Mutating a nanobody against a DUF4806 domain-containing protein

An aspartate on a helix, flanked by leucines, an asparagine and a histidine, was the landmark of this site. It belongs to a DUF4806 domain-containing protein from the Calyptratae flies, and the target sequence may represent just one domain of that protein.

Target: MKSGVICLLQKRLLQRVGGKDVTCFIKMAIKTVISDELAVNLTWRGTSEKPSIQQFSIINLIADLSHLNYKTASVFDINRVCQQHFLHAKNRVNRKLKTVNH

Starting nanobody: QVQLQESGGGLVQPGGSLRLSCAASGRSYSDSPMGWFRQAPGKGREFVASIYYYTGSTDYTDSVKGRFTISRDNAKNTMYLQMNNLKPEDTATYYCARYRPFGDLRDVNSADHWGQGTQVTVSS

Folding the sequences together gives this model.
Amino acid sequence: MKSGVICLLQKRLLQRVGGKDVTCFIKMAIKTVISDELAVNLTWRGTSEKPSIQQFSIINLIADLSHLNYKTASVFDINRVCQQHFLHAKNRVNRKLKTVNH
Amino acid sequence: QVQLQESGGGLVQPGGSLRLSCAASGRSYSDSPMGWFRQAPGKGREFVASIYYYTGSTDYTDSVKGRFTISRDNAKNTMYLQMNNLKPEDTATYYCARYRPFGDLRDVNSADHWGQGTQVTVSS
Repeated sequence: MKSGVICLLQKRLLQRVGGKDVTCFIKMAIKTVISDELAVNLTWRGTSEKPSIQQFSIINLIADLSHLNYKTASVFDINRVCQQHFLHAKNRVNRKLKTVNH
Repeated sequence: QVQLQESGGGLVQPGGSLRLSCAASGRSYSDSPMGWFRQAPGKGREFVASIYYYTGSTDYTDSVKGRFTISRDNAKNTMYLQMNNLKPEDTATYYCARYRPFGDLRDVNSADHWGQGTQVTVSS
């Protein structure tokens, strides 16, 4: 699958994402392109029930941009933070529903 | 599945040049970071160079800086290593690698796919 034009637009969108460090940038970048509602159905590493987000081409773009713009961070810390983001997606969706019901 | 095939190795005199190619085949692997590692007899695989798909950002081990140039042709799914001013210590089997996202591209454990290798021999 080729997505050269789409990749340019995605690159420009993600270049506006900031962050004080690489982990913050990656979390904000993922949040920008993947809704909490979609994230409920995904995992960071994949399971038999839910696919891994890491198989998406947008993740390779985020990785490229993180390397270009940030100093290295621990791979362990990146994986842990990203895994927690998807693990807690249902809680974030549920908080939205409570706010609407107020 | 990804399959990686190196070519372009050979025997060359010190000061000579070679260009290695790594053709990637299979579905949907064209946008991963890629790189070159090398292995001399009796040693582990050591990082040589890496390149990202979208940014084209490159990295090199110190001993090859200024002599080697990594590039990729994304339309052809092919990565190259231009090797100039070759020295006997560059003698090794050269492997191309594809990486998983997020990782230290200098770390051999960040690669998830490997080619079969191509021999480079630099001798008088």

Nothing here was measured: the structures were predicted, and every effect on binding was judged computationally from the modelled interface. Residues are numbered sequentially along each chain, without an antibody scheme.

In the starting model, that aspartate, target D64, was surrounded by the nanobody's CDR2. Binder Y52, Y54 and T55 lay against it, and the backbone of Y53 and Y54 hydrogen-bonded to it. From CDR1, D31 hydrogen-bonded to target S57 and N60. In CDR3, P101 rested on target I59, and F102 sat among target I26, W44, I59, I62, A63 and I78. This design was the first lead.

Step 1 combined D31N and S32Y in CDR1 with F102L in CDR3. Once these mutations were made, the predicted interaction with the target was undermined. The variant could not be placed with confidence, so only the old contacts offered clues. Binder D31 lost its charge, S32 became much bulkier where it had just grazed target N60, and F102 gave up its ring in the hydrophobic patch. Any of the three could have been responsible, and none was kept.

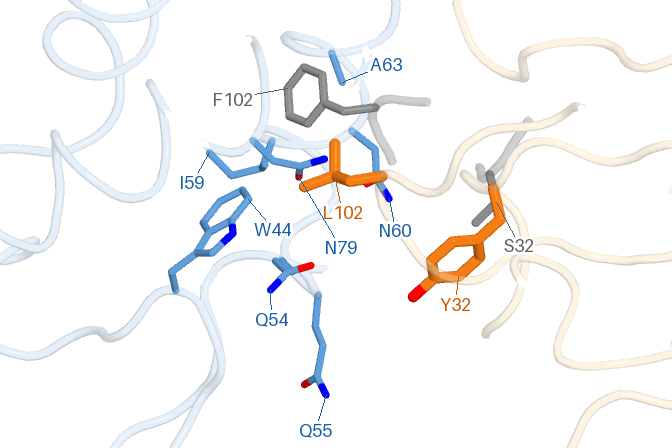
Binder F102L and S32Y near target W44, I59, N60 and A63, with old side chains in gray, new ones in orange and target residues in blue. In every panel, a dashed line is a polar contact in that particular model; only those that persist from model to model count as bonds in the text.

Step 2 made F102Q alone. Of the two, the current lead and this variant, the better predicted binder was the variant. The pose shifted, and of the phenylalanine's hydrophobic partners the glutamine retained only target W44. It now lay against target Q54 and hydrogen-bonded to that residue's backbone and to N60, with a further backbone hydrogen bond to target N79. Binder P101 moved from target I59 to Q55, Y52 gained a hydrogen bond to target H67, and T55 reached target L65. An amide can both donate and accept hydrogen bonds, which probably suited the polar groups beside the patch. F102Q was carried forward.

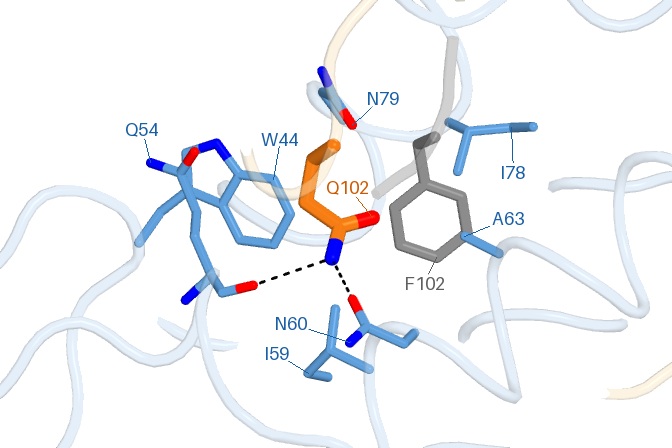
Binder F102Q with target W44, Q54, I59, N60 and N79.

Step 3 was D104G, further along CDR3. The variant was predicted to bind the target far less tightly than the current lead. Binder D104 had only brushed target V75, and the glycine variant gave no reliable pose, so the contacts did not explain a loss of this size. An effect on the loop's conformation was one possibility. The lead kept its aspartate.

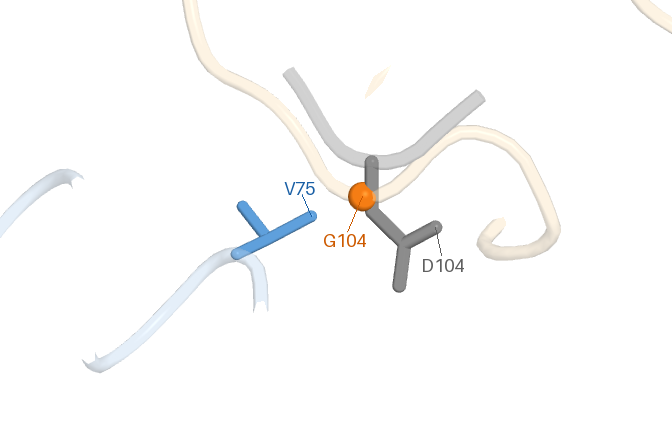
Binder D104G beside target V75.

Step 4 introduced D31E in CDR1. With this mutation, the modelled interaction was severely weakened. The aspartate had fitted against target S57 and N60 and hydrogen-bonded to both, whereas the glutamate retained only the bond to S57. A new contact between binder P101 and target Q54 did not make up for it. Since the charge was unchanged, the likely trouble was length, with one extra methylene carrying the carboxylate out of register. D31 stayed.

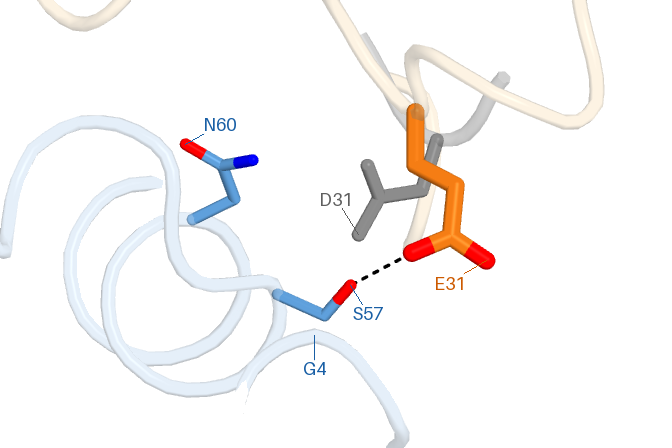
Binder D31E with target G4, S57 and N60.

Step 5 changed CDR2 with Y52I, Y54M and S57D. Between this variant and the current lead, the prediction favored the lead by a wide margin. In the lead, binder Y52 contacted target D64 and H67, and the binder's own S57 touched target L68. Binder Y54 lay across target I6, N60, L61 and D64, with backbone hydrogen bonds to K11 and D64. No dependable pose emerged for the variant. Removing two aromatic rings plausibly cost much of that packing, but their effect could not be separated from that of the added charge.

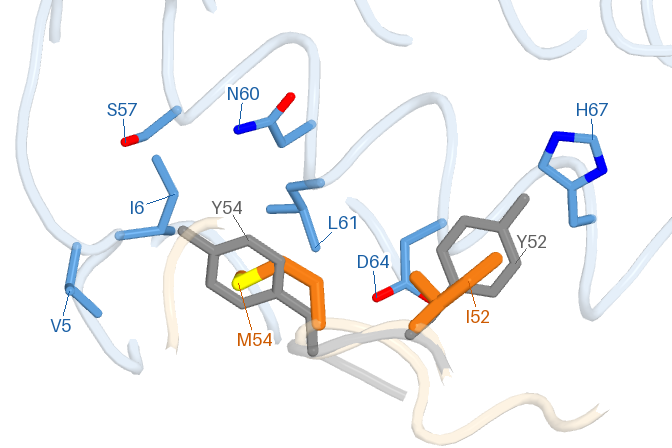
Binder Y54M and Y52I, with the variant laid onto the earlier design's pose, near target I6, N60, L61, D64 and H67.

Step 6 tried D104E in CDR3. The resulting complex was computed to be about as tight as that of the current lead. The longer side chain settled against target V75, which the aspartate had scarcely reached. Valine offers a carboxylate no polar partner, which may be why the extra contact brought no clear benefit. The mutation was not adopted.

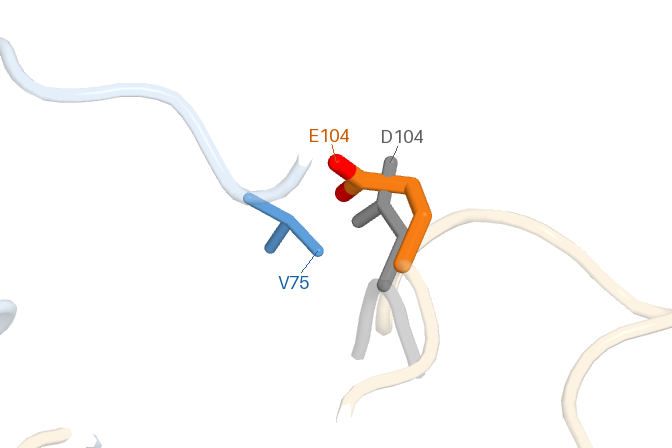
Binder D104E beside target V75.

Step 7 brought together Y29F in CDR1 and Y53N and Y54K in CDR2. Once they were in place, predicted binding fell sharply. Binder Y29 had made no consistent contact and Y53 had only skimmed target D64, while Y54 had been extensively engaged. Putting a flexible, charged lysine beside target I6 and L61 was therefore the natural suspect. With three mutations and no trustworthy pose, that remained an inference. The lead was unchanged.

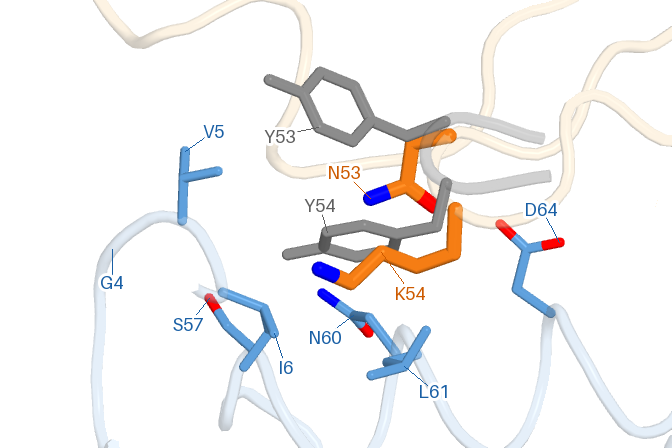
Binder Y54K and Y53N, with the variant laid onto the earlier design's pose, near target I6, N60, L61 and D64.

Step 8 combined Y52R and Y53H in CDR2 with D104G in CDR3. Of this variant and the current lead, the variant was expected to bind better. Binder R52 preserved the tyrosine's packing against target D64 and H67 and its hydrogen bond to H67, and added a salt bridge to D64. Binder H53 made a backbone hydrogen bond to the same aspartate, while G104 stayed at the fringe of target V75. Pairing the target's acid with a guanidinium was an attractive explanation, although no variant isolated it. D104G had been very damaging alone, so its effect evidently depended on the rest of the design. All three mutations entered the lead.

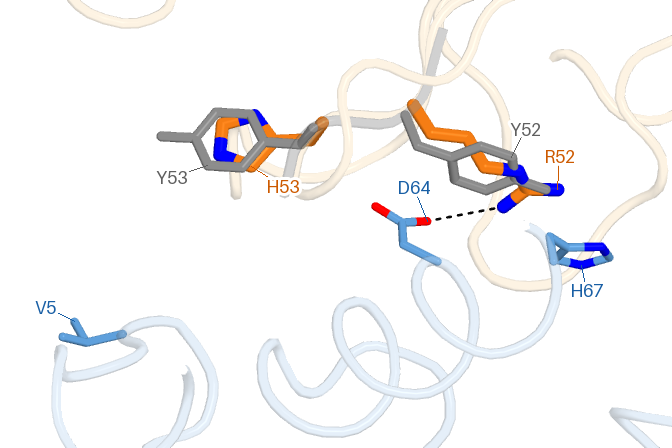
Binder Y52R and Y53H with target V5, D64 and H67.

Step 9 made Y29K in CDR1. In the prediction, this variant held the target about as tightly as the current lead did. Neither tyrosine nor lysine made a persistent contact with the target, which probably explained why such a large chemical change mattered so little. Y29 was retained.

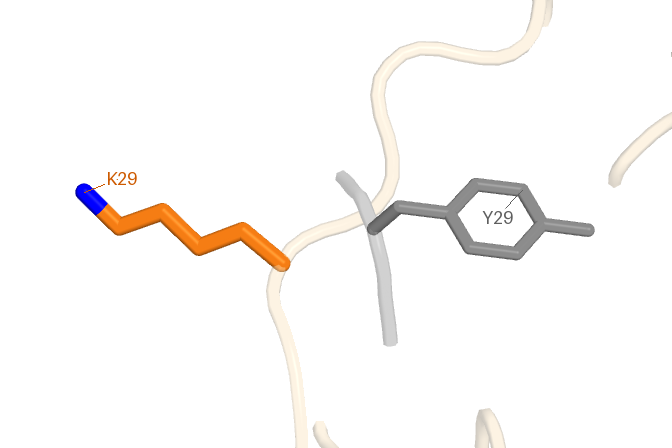
Binder Y29K, with the old binder laid onto the new pose and no target residue close enough to be drawn.

Step 10 put Q102Y into CDR3. That mutation badly undermined the computed interaction. The tyrosine still touched target Q54, and it found a contact and a hydrogen bond with target R45. However, the packing on W44 was gone, along with the hydrogen bonds to Q54, N60 and N79, and binder P101 came away from target Q55. A rigid ring with a single hydroxyl apparently could not reproduce the network around the amide. Q102 remained in the lead.

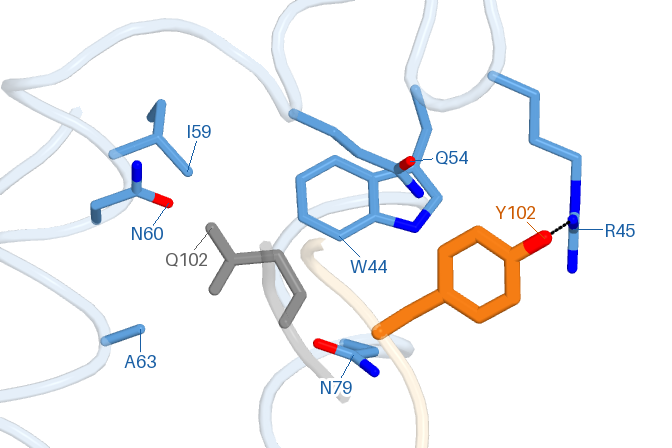
Binder Q102Y with target W44, R45, Q54, N60 and N79.

Step 11 was Y29S. Neither this variant nor the current lead came out as the better predicted binder. Serine, like tyrosine and lysine, formed no lasting contact with the target. Aromatic, charged and small side chains had now performed alike, suggesting that binder position 29 contributed little to recognition. The lead stayed as it was.

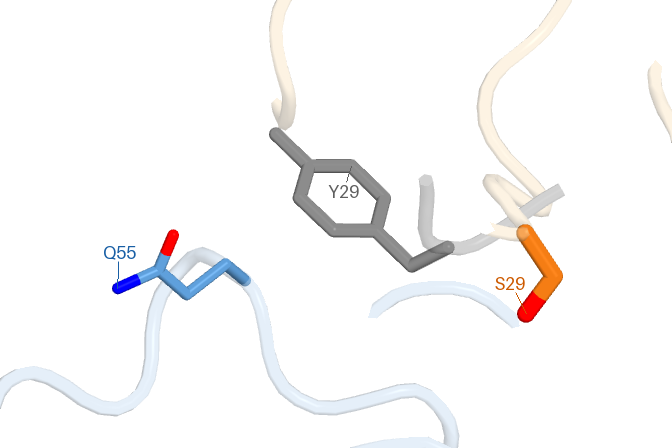
Binder Y29S with target Q55.

Step 12 tested R52F in CDR2. The complex with this variant was predicted to be far weaker than with the current lead. The mutation removed the groups that formed the salt bridge to target D64 and the hydrogen bond to H67, and no convincing pose was found. Tyrosine had served here in earlier leads, so an aromatic ring as such was unlikely to be the problem. More probably the position needed a polar tip, which tyrosine and arginine have and phenylalanine lacks. R52 was kept.

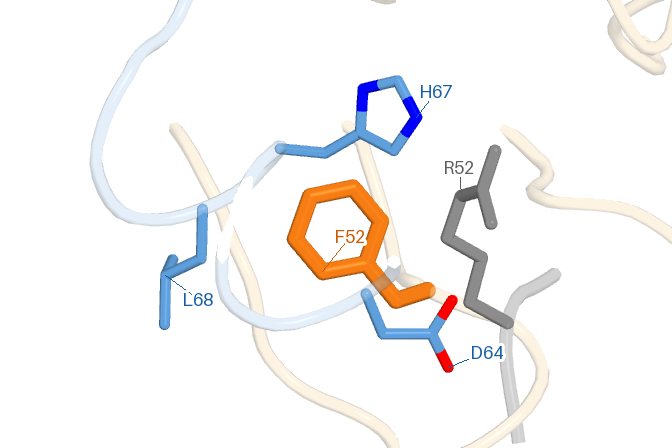
Binder R52F with target D64, H67 and L68.

Step 13 touched all three CDRs with D31V, R52S and G104K. Once these were made, the expected binding was much poorer. Valine could not supply the side-chain hydrogen bonds of binder D31 to target S57 and N60, and serine had neither the reach nor the charge that R52 brought to target D64. The lysine replaced a glycine that hardly met target V75. The pose was uncertain and the blame could not be apportioned, though losing two polar anchors seemed enough. The variant was dropped.

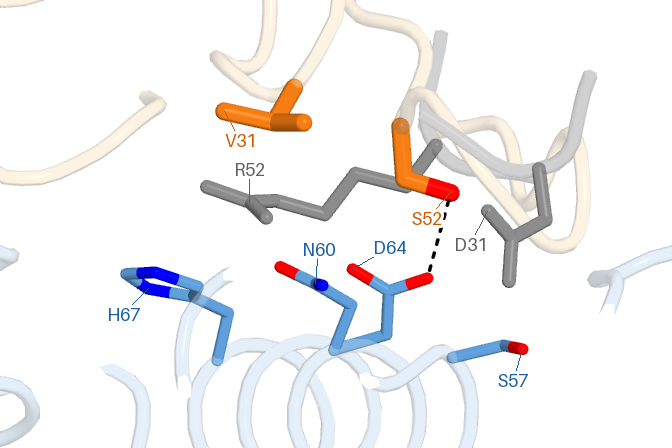
Binder R52S and D31V with target S57, N60, D64 and H67.

Step 14 introduced G103Q in CDR3. Set against the current lead, the variant was the better binder in the prediction. Glycine and glutamine alike made only glancing contact with target V75, so the contacts did not account for the gain. Replacing a glycine may have restricted the backbone next to binder Q102, but that was conjecture. G103Q was carried forward.

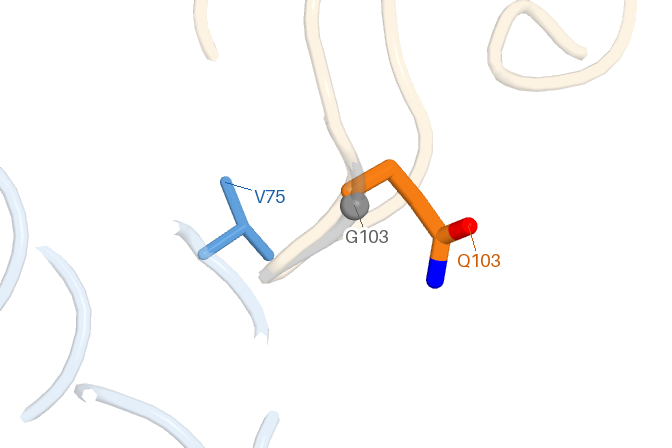
Binder G103Q beside target V75.

Step 15 made S57E in the binder's CDR2. The modelled complex was about as tight as the current lead's. Serine had only grazed target L68, whereas glutamate lay against it, hydrogen-bonded to its backbone and formed a salt bridge with target K71. At the rim of an interface, such bonds may do little more than repay the cost of ordering and desolvating a charged side chain. The serine stayed.

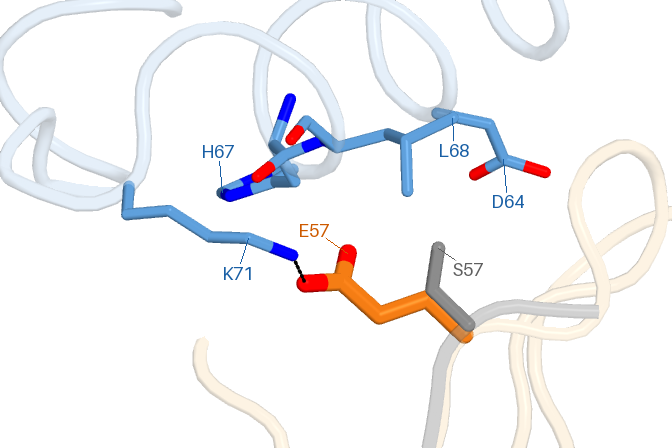
Binder S57E with target D64, H67, L68 and K71.

Step 16 combined D31E in CDR1 with T55K and S57Y in CDR2. With these mutations, the predicted interaction was greatly weakened. Binder T55 had nestled against target D64, L65 and L68, where a long lysine might have fitted poorly, and the tyrosine added bulk near L68. D31E had already been costly alone in an earlier lead, and no pose could be trusted here, so the variant said little about either CDR2 mutation. None was kept.

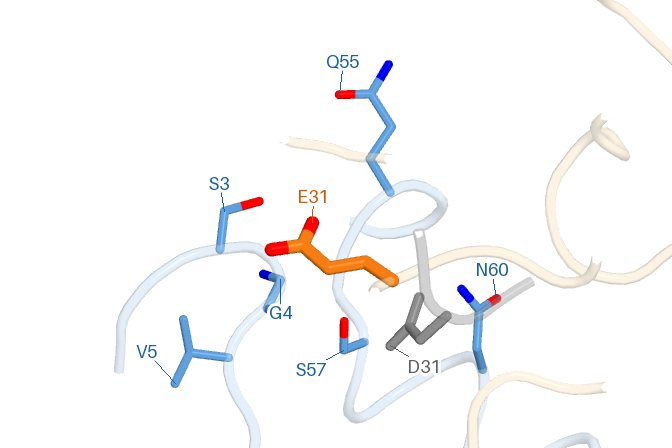
Binder D31E with target G4, Q55, S57 and N60.

The best design overall was the lead from step 14, carrying Y52R, Y53H, F102Q, G103Q and D104G. It was predicted to bind far better than the starting nanobody, and its interface was modelled with confidence.

Final nanobody: QVQLQESGGGLVQPGGSLRLSCAASGRSYSDSPMGWFRQAPGKGREFVASIRHYTGSTDYTDSVKGRFTISRDNAKNTMYLQMNNLKPEDTATYYCARYRPQQGLRDVNSADHWGQGTQVTVSS

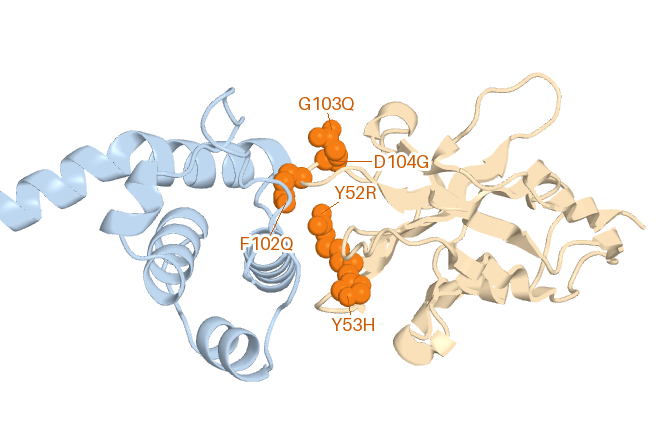
The whole final complex, with the target in pale blue, the binder in pale orange and the side chains that differ from the start as orange spheres.

Taken together, the predictions favored a binder with three well-fitted polar anchors. Position 31 did best as a short aspartate, bonding to both target S57 and N60. Position 52 appeared to need a long side chain with a polar tip for target H67, and arginine also paired with D64. Position 102 did best as glutamine, resting on target W44 and bonding to Q54, N60 and N79. Around these, binder H53, Y54 and T55 enclosed target D64, with the tyrosine and threonine covering nearby leucines, and P101 met target Q55, although none of these four was varied alone. Glutamine was preferred to glycine at 103 for reasons the contacts did not reveal.

The predictions argued against lengthening the acid at binder position 31, putting a purely hydrophobic side chain at 52 or placing an aromatic ring at 102, and more tentatively against replacing Y54. Glycine at 104 was acceptable only alongside other mutations. Position 29 tolerated varied side chains, and the extra contacts made by glutamate at binder 57 or 104 brought no predicted gain.